# Side-chain replacements in a minibinder against a MerR family regulator

The target was a MerR family transcriptional regulator from Limosilactobacillus.

Target sequence: MILIISTQKFGGKAMSSMVNELRRVFFDDRLLITLSELCEASEVSPSQIRYWEKKGYIHSRQNQKNQSHKYTLRTLATVAGIKFYLDQGFTLATAFQKQNQQRDLHQSVKTFMMKRIHDVQEKSNQVEIDLGVVANAPGKRVVAIVDQDGETQLVLREQQN

Starting binder sequence: GRERVILRVRIRIRGGKPFLRVLLRVFRRYFADKGTRVRVRERPVDDDDDDEEEIRIKAEGDADDVFLFLFLLLFFYFSYLLRRQ

Modelled complex:
Amino acid sequence: MILIISTQKFGGKAMSSMVNELRRVFFDDRLLITLSELCEASEVSPSQIRYWEKKGYIHSRQNQKNQSHKYTLRTLATVAGIKFYLDQGFTLATAFQKQNQQRDLHQSVKTFMMKRIHDVQEKSNQVEIDLGVVANAPGKRVVAIVDQDGETQLVLREQQN
Amino acid sequence: GRERVILRVRIRIRGGKPFLRVLLRVFRRYFADKGTRVRVRERPVDDDDDDEEEIRIKAEGDADDVFLFLFLLLFFYFSYLLRRQ
Repeated sequence: MILIISTQKFGGKAMSSMVNELRRVFFDDRLLITLSELCEASEVSPSQIRYWEKKGYIHSRQNQKNQSHKYTLRTLATVAGIKFYLDQGFTLATAFQKQNQQRDLHQSVKTFMMKRIHDVQEKSNQVEIDLGVVANAPGKRVVAIVDQDGETQLVLREQQN
Repeated sequence: GRERVILRVRIRIRGGKPFLRVLLRVFRRYFADKGTRVRVRERPVDDDDDDEEEIRIKAEGDADDVFLFLFLLLFFYFSYLLRRQ
């Protein structure tokens, strides 16, 4: 996969605000998808989805009686994860357990990234990522320097105020 | 001050297309309600690989909403791809 993005710099406050908005979209059920969309995206059949709902592994949302069931992006991620482990040959119960364990790990990594990435700056031939202060080096910040080859170094820099 | 911006994204992918297609459809629907216009064009990459495609995305609207669109796209799609690796 090759990704080419034209982006603008944003500061720490913008990053923090964006994390809150991402949480609202992901958990606040503002982005709902249909059963057809869930099945298309996950490559899981409708009968499998109904069975997994019956077993309690996933949940749908129904806003009105007789309305079609809707699903969140969080549910799509769960379905995709279960499918991934099923394709490796695990039983459904084990696949669900493994998906939940990976979800918790991924959430911890996402939380770290969202709280520690304060700024991203593109320089001539490297990217600099401000990771913030450290508890035992007052007045200094950690900056990750990523070169064009992807090699990463962590350095300490003096904080300006 | 609400600045209007245009964001362009190019993604070359092999595999994972149904997930990305649905994600873009859902985000296009969601952001249309917020006044952000998202256009998506797909084309095959010439001659080297029948399975490889280029997806071109243009998002136009208020800067905050366009930036949110970019973050949501990167957050969900790359999270999905990392799980598949």

All structures and binding effects described here were computed, not measured.

Round 1. L81V was predicted to leave binding about the same. Leu81, on the binder's second helix, had rested against target Met1, whereas the shorter valine found no steady partner. That contact appeared dispensable, and the starting design remained the baseline.

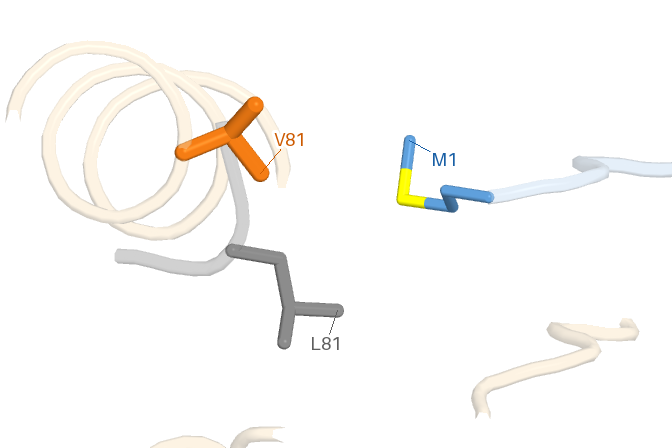
L81V near target Met1, with the old side chain in gray, the new one in orange and target residues in blue. Each close-up shows one of several predicted models, with close polar atoms joined by dashes; the text counts only contacts that most of the models share.

Round 2. D64E+D65Y was predicted to strengthen binding. On the second helix, Asp64 had only grazed target Met18, and Asp65 had no steady contact. The longer Glu64 hydrogen-bonded to target Ser17, while Tyr65 brushed target Glu21. Either the new bond or the removal of a negative charge near Glu21 could have helped. The pair became the baseline.

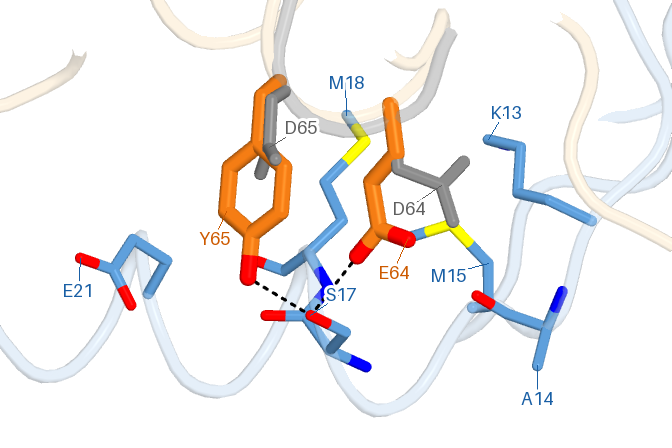
D64E+D65Y near target Ser17, Met18 and Glu21, with the old binder laid onto the new pose.

Round 3. R83L made little difference to predicted binding. Near the end of the second helix, Arg83 had hydrogen-bonded to the backbone of target Ala77 and touched Gly81 and His106. Leucine instead lay against target Ala80, Gly81 and Phe84, apparently an even trade of a polar bond for nonpolar packing. The baseline stood.

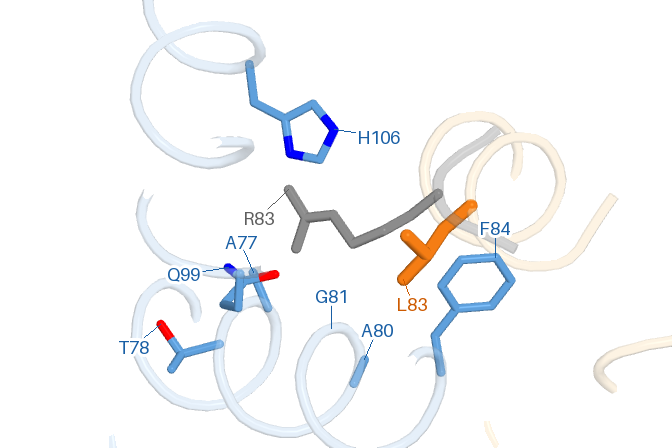
R83L among target Ala77, Ala80, Gly81, Phe84 and His106.

Round 4. V22M was predicted to destabilize the complex severely and was dropped. Val22, on the binder's first helix, had nestled against target Glu37, Glu40 and Ala41. The methionine variant could not be placed reliably, so its contacts were unknown, but a long side chain may not fit where compact valine did.

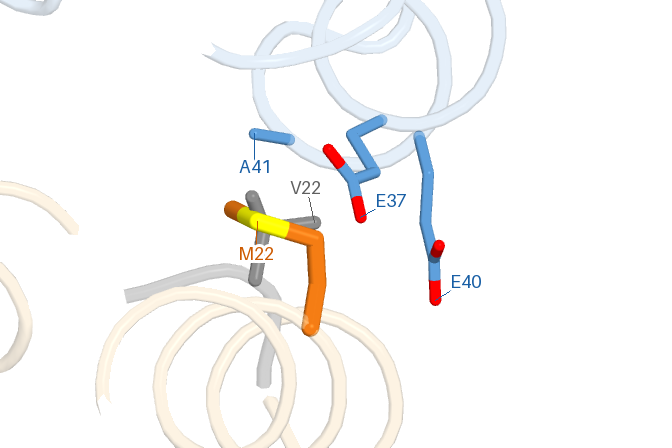
V22M with target Glu37, Glu40 and Ala41.

Round 5. R10E was predicted to weaken binding greatly. Arg10, in the binder's first strand, had formed a backbone-to-backbone hydrogen bond with target Ile4, whereas Glu10 only skimmed Ile4 and Ile5. Since that bond does not involve the side chain, the charge reversal probably disturbed the strand pairing indirectly. The baseline was unchanged.

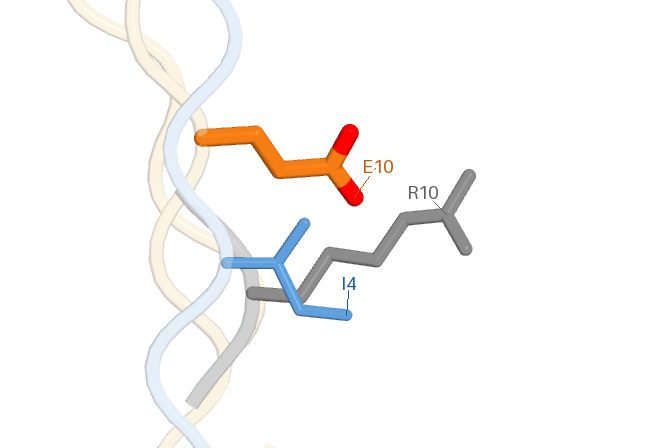
R10E beside target Ile4, with the old binder laid onto the new pose.

Round 6. With I11Y+V22I, the complex was predicted to be less stable. In the first strand, Ile11 had contacted target Met1 and Leu3. Tyrosine kept only Met1, and neighboring binder Arg12 lost its backbone bond to target Ile2. Ile22 retained all of valine's partners. The losses hinted that the bulky ring disrupted the strand, although neither replacement was tested alone. Both were discarded.

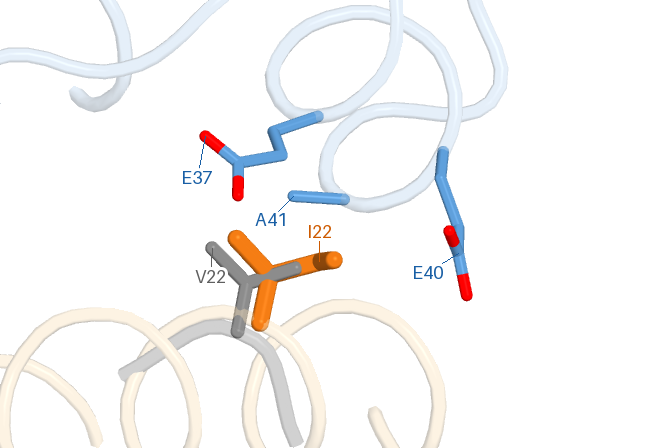
V22I against target Glu37, Glu40 and Ala41.

Round 7. F19D+F67L was predicted to weaken binding and was not kept. On the first helix, Phe19 had spanned target Ala41 and Leu76, but aspartate reached only Ala41 and put a charge on a nonpolar patch. On the second helix, Leu67 kept phenylalanine's contact with target Phe10 and added Met15 and Met18. The pose shifted, however, and backbone bonds to target Ile4 and Ser6 disappeared. Either replacement could have been responsible.

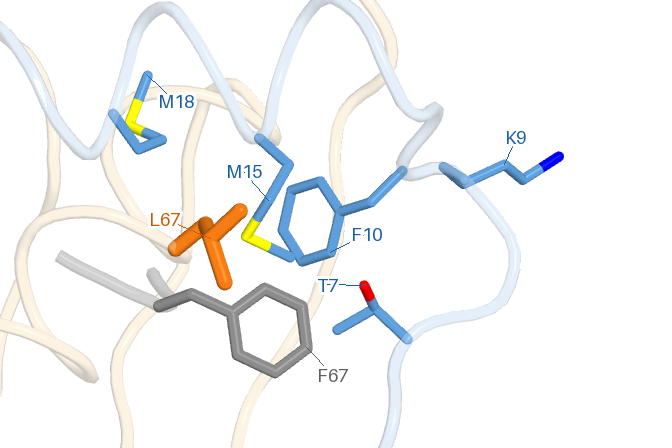
F67L near target Phe10, Met15 and Met18.

Round 8. Predicted binding was essentially unchanged by E3Q. Glu3, in a binder loop, had formed a salt bridge with target Lys9 and touched Gly11, and neutral glutamine held neither contact. An ion pair on a flexible loop may be worth little when water competes for both charges. The baseline stayed in place.

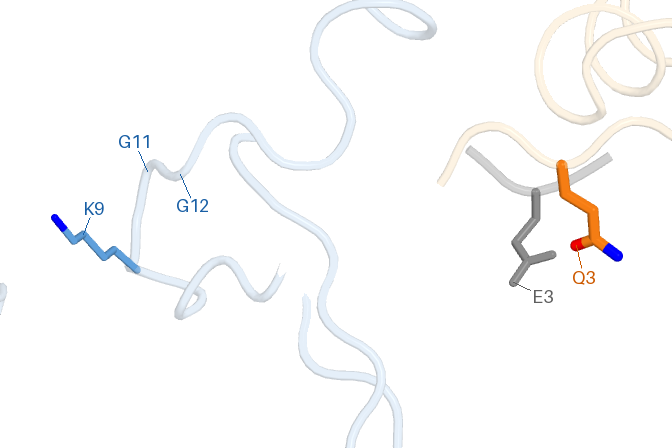
E3Q near target Lys9, Gly11 and Gly12.

Round 9. L82A was predicted neither to stabilize nor to destabilize the complex appreciably. At this position late in the second helix, neither leucine nor alanine made steady contact with the target, so trimming the side chain presumably cost nothing. It was not carried forward.

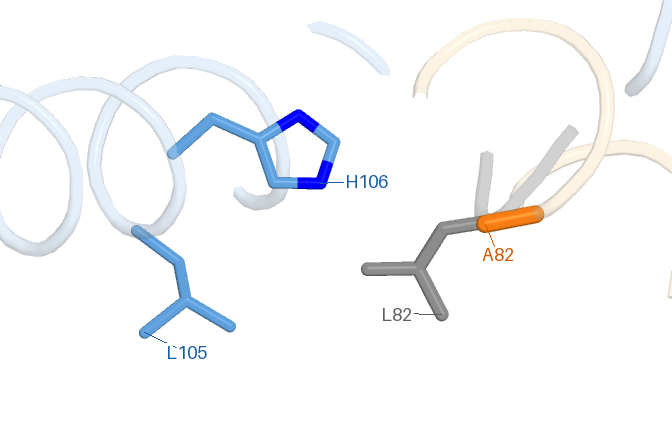
L82A with target Leu105 and His106.

Round 10. L68D+L82A was predicted to destabilize the complex. Leu68, on the second helix, had lain against target Glu21 and Leu22. Aspartate gained a salt bridge to target Lys13, but lost Leu22 and sat close to the like charge of Glu21. Ala82 again made no steady contact and had been neutral alone, which pointed to Asp68: repulsion and lost packing probably outweighed the new ion pair. The baseline was retained.

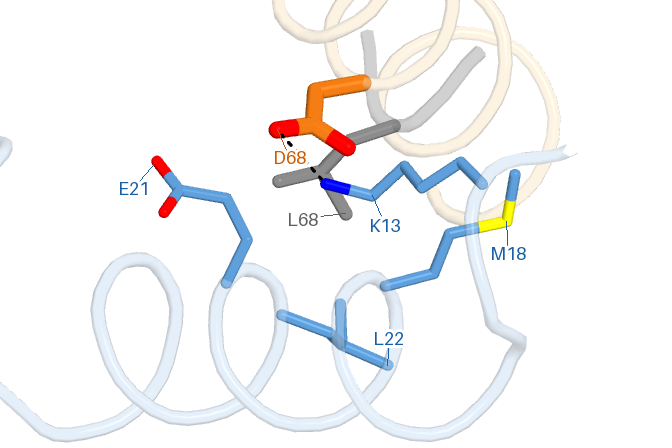
L68D among target Lys13, Met18, Glu21 and Leu22.

Round 11. For L23P+L72V, binding was predicted to weaken sharply. Leu23 had only brushed target Leu73, while Pro23 touched target Leu76. On the second helix, Leu72 had reached target Val25 and Phe26, and valine kept only Phe26. Proline lacks the amide hydrogen a helix needs and may have distorted the first helix, but its effect could not be separated from the thinner packing at position 72. Neither was adopted.

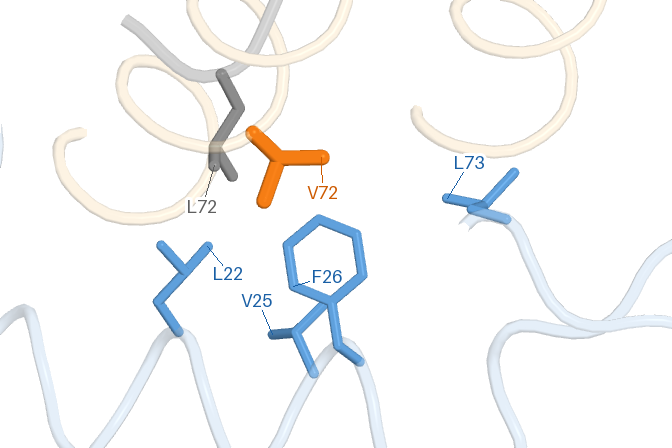
L72V near target Leu22, Val25, Phe26 and Leu73.

Round 12. L68F+R83M was predicted to stabilize the complex and became the baseline. Where Leu68 had met target Glu21 and Leu22, phenylalanine engaged the nonpolar cluster of target Phe10, Met15, Met18 and Leu22. Met83 gave up arginine's hydrogen bond and settled against target Ala80, Gly81 and Phe84. The pose shifted, and binder Arg21 and Arg25 gained salt bridges to target Glu40 and Glu37, respectively. Leucine at 83 had made the same contacts as methionine without benefit, which suggested a role for Phe68 but did not isolate it.

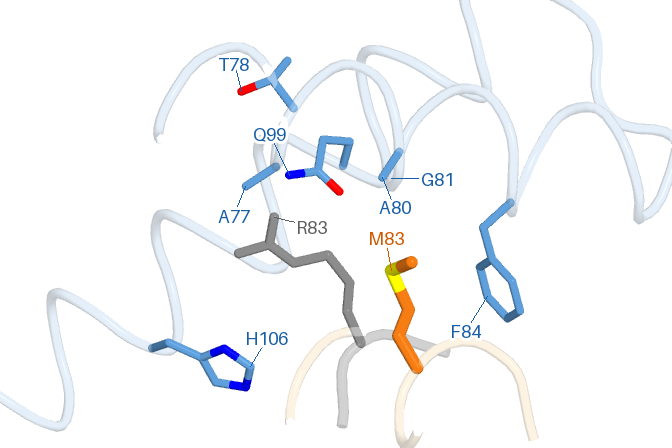
R83M among target Ala77, Ala80, Gly81, Phe84 and His106.

Round 13. F19Y was predicted to weaken binding. Tyrosine kept phenylalanine's contact with target Leu76 but lost Ala41, the pose moved, and the salt bridges just gained by binder Arg21 and Arg25 disappeared. The added hydroxyl may have been hard to accommodate on this nonpolar patch, displacing the first helix. Phe19 stayed in the baseline.

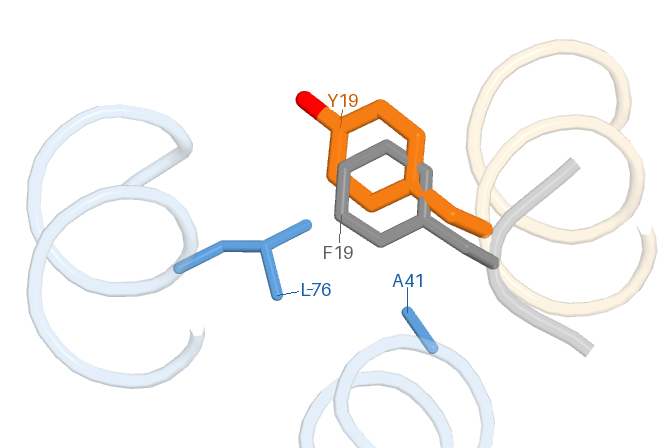
F19Y beside target Ala41 and Leu76.

Round 14. V5S was predicted to strengthen binding and was taken into the baseline. Neither valine nor serine at this binder loop position held a steady contact with the target. Binder Ile11 regained its contact with target Leu3, but the contacts did not explain how the serine helped.

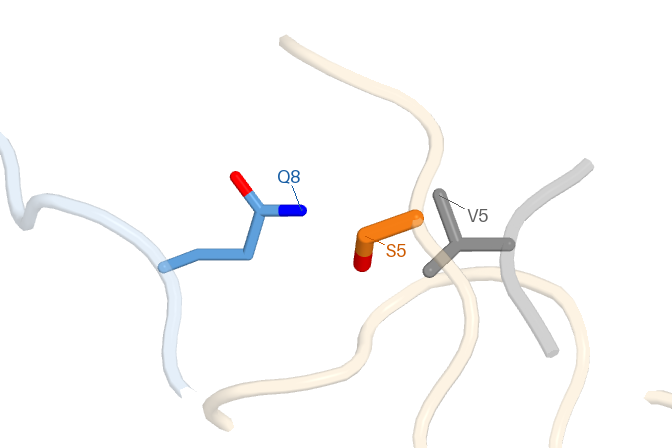
V5S near target Gln8.

Round 15. R10I+V22K was predicted to destabilize the complex drastically. In the baseline, binder Arg10 now only skimmed target Ile2, Leu3 and Ile4, while Val22 still sat against Glu37, Glu40 and Ala41. The variant had no dependable pose. Lysine might seem suited to those glutamates, but like methionine it may have been too long for the site. Position 10 had also proved sensitive, so blame could not be assigned, and both replacements were dropped.

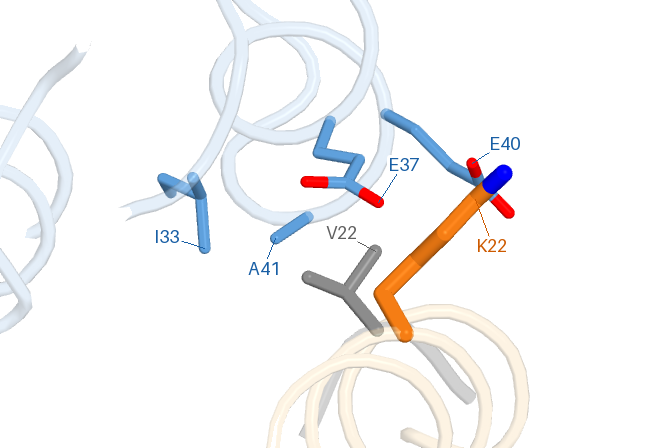
V22K near target Ile33, Glu37, Glu40 and Ala41, with the variant laid onto the earlier design's pose.

The best design was the baseline from round 14, carrying V5S+D64E+D65Y+L68F+R83M. It was predicted to bind far more strongly than the starting design, with a confidently modelled interface.

Final binder sequence: GRERSILRVRIRIRGGKPFLRVLLRVFRRYFADKGTRVRVRERPVDDDDDDEEEIRIKAEGDAEYVFFFLFLLLFFYFSYLLMRQ

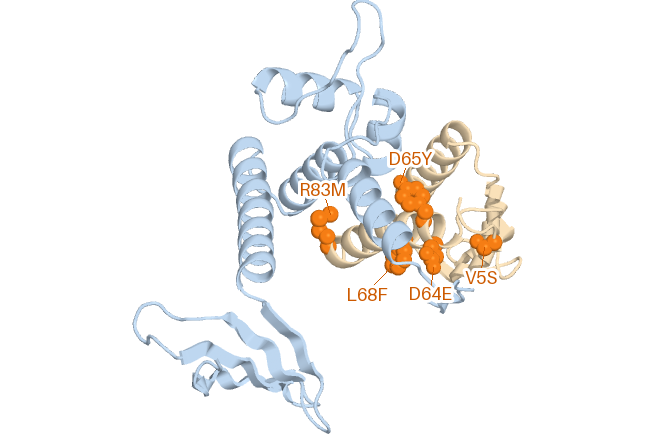
The final complex, with the target in pale blue, the binder in pale orange and side chains that differ from the start as orange spheres.

Against this target, the predictions favored broad nonpolar coverage from the binder's second helix. Tyr65, Phe68, Phe69 and Leu72 together covered target Met18, Leu22 and Phe26, and Glu64 lay against target Phe10 and Met18. Farther along, Phe76, Tyr80 and Met83 met the target helix running from Leu73 to Phe84. Position 68 appeared to suit a large hydrophobic side chain rather than an acid, whereas 83 tolerated arginine, leucine or methionine.

On the first helix, the predictions favored phenylalanine at 19 and compact valine at 22, with Arg25 and Arg29 supplying positive charge to the target's acidic Glu37 and Glu40 patch. The first strand fared best with Arg10 retained and with Ile11 and Arg12 lying along target Leu3 and Ile2. Binder positions 3, 81 and 82 mattered little in the replacements tried, and serine was preferred to valine at 5 for unclear reasons. The predictions argued against long side chains at 22, polar groups at 19 and acids at 10 or 68. Less certainly, since they were tried only in pairs, they also disfavored tyrosine at 11, proline at 23 and a shorter side chain at 72.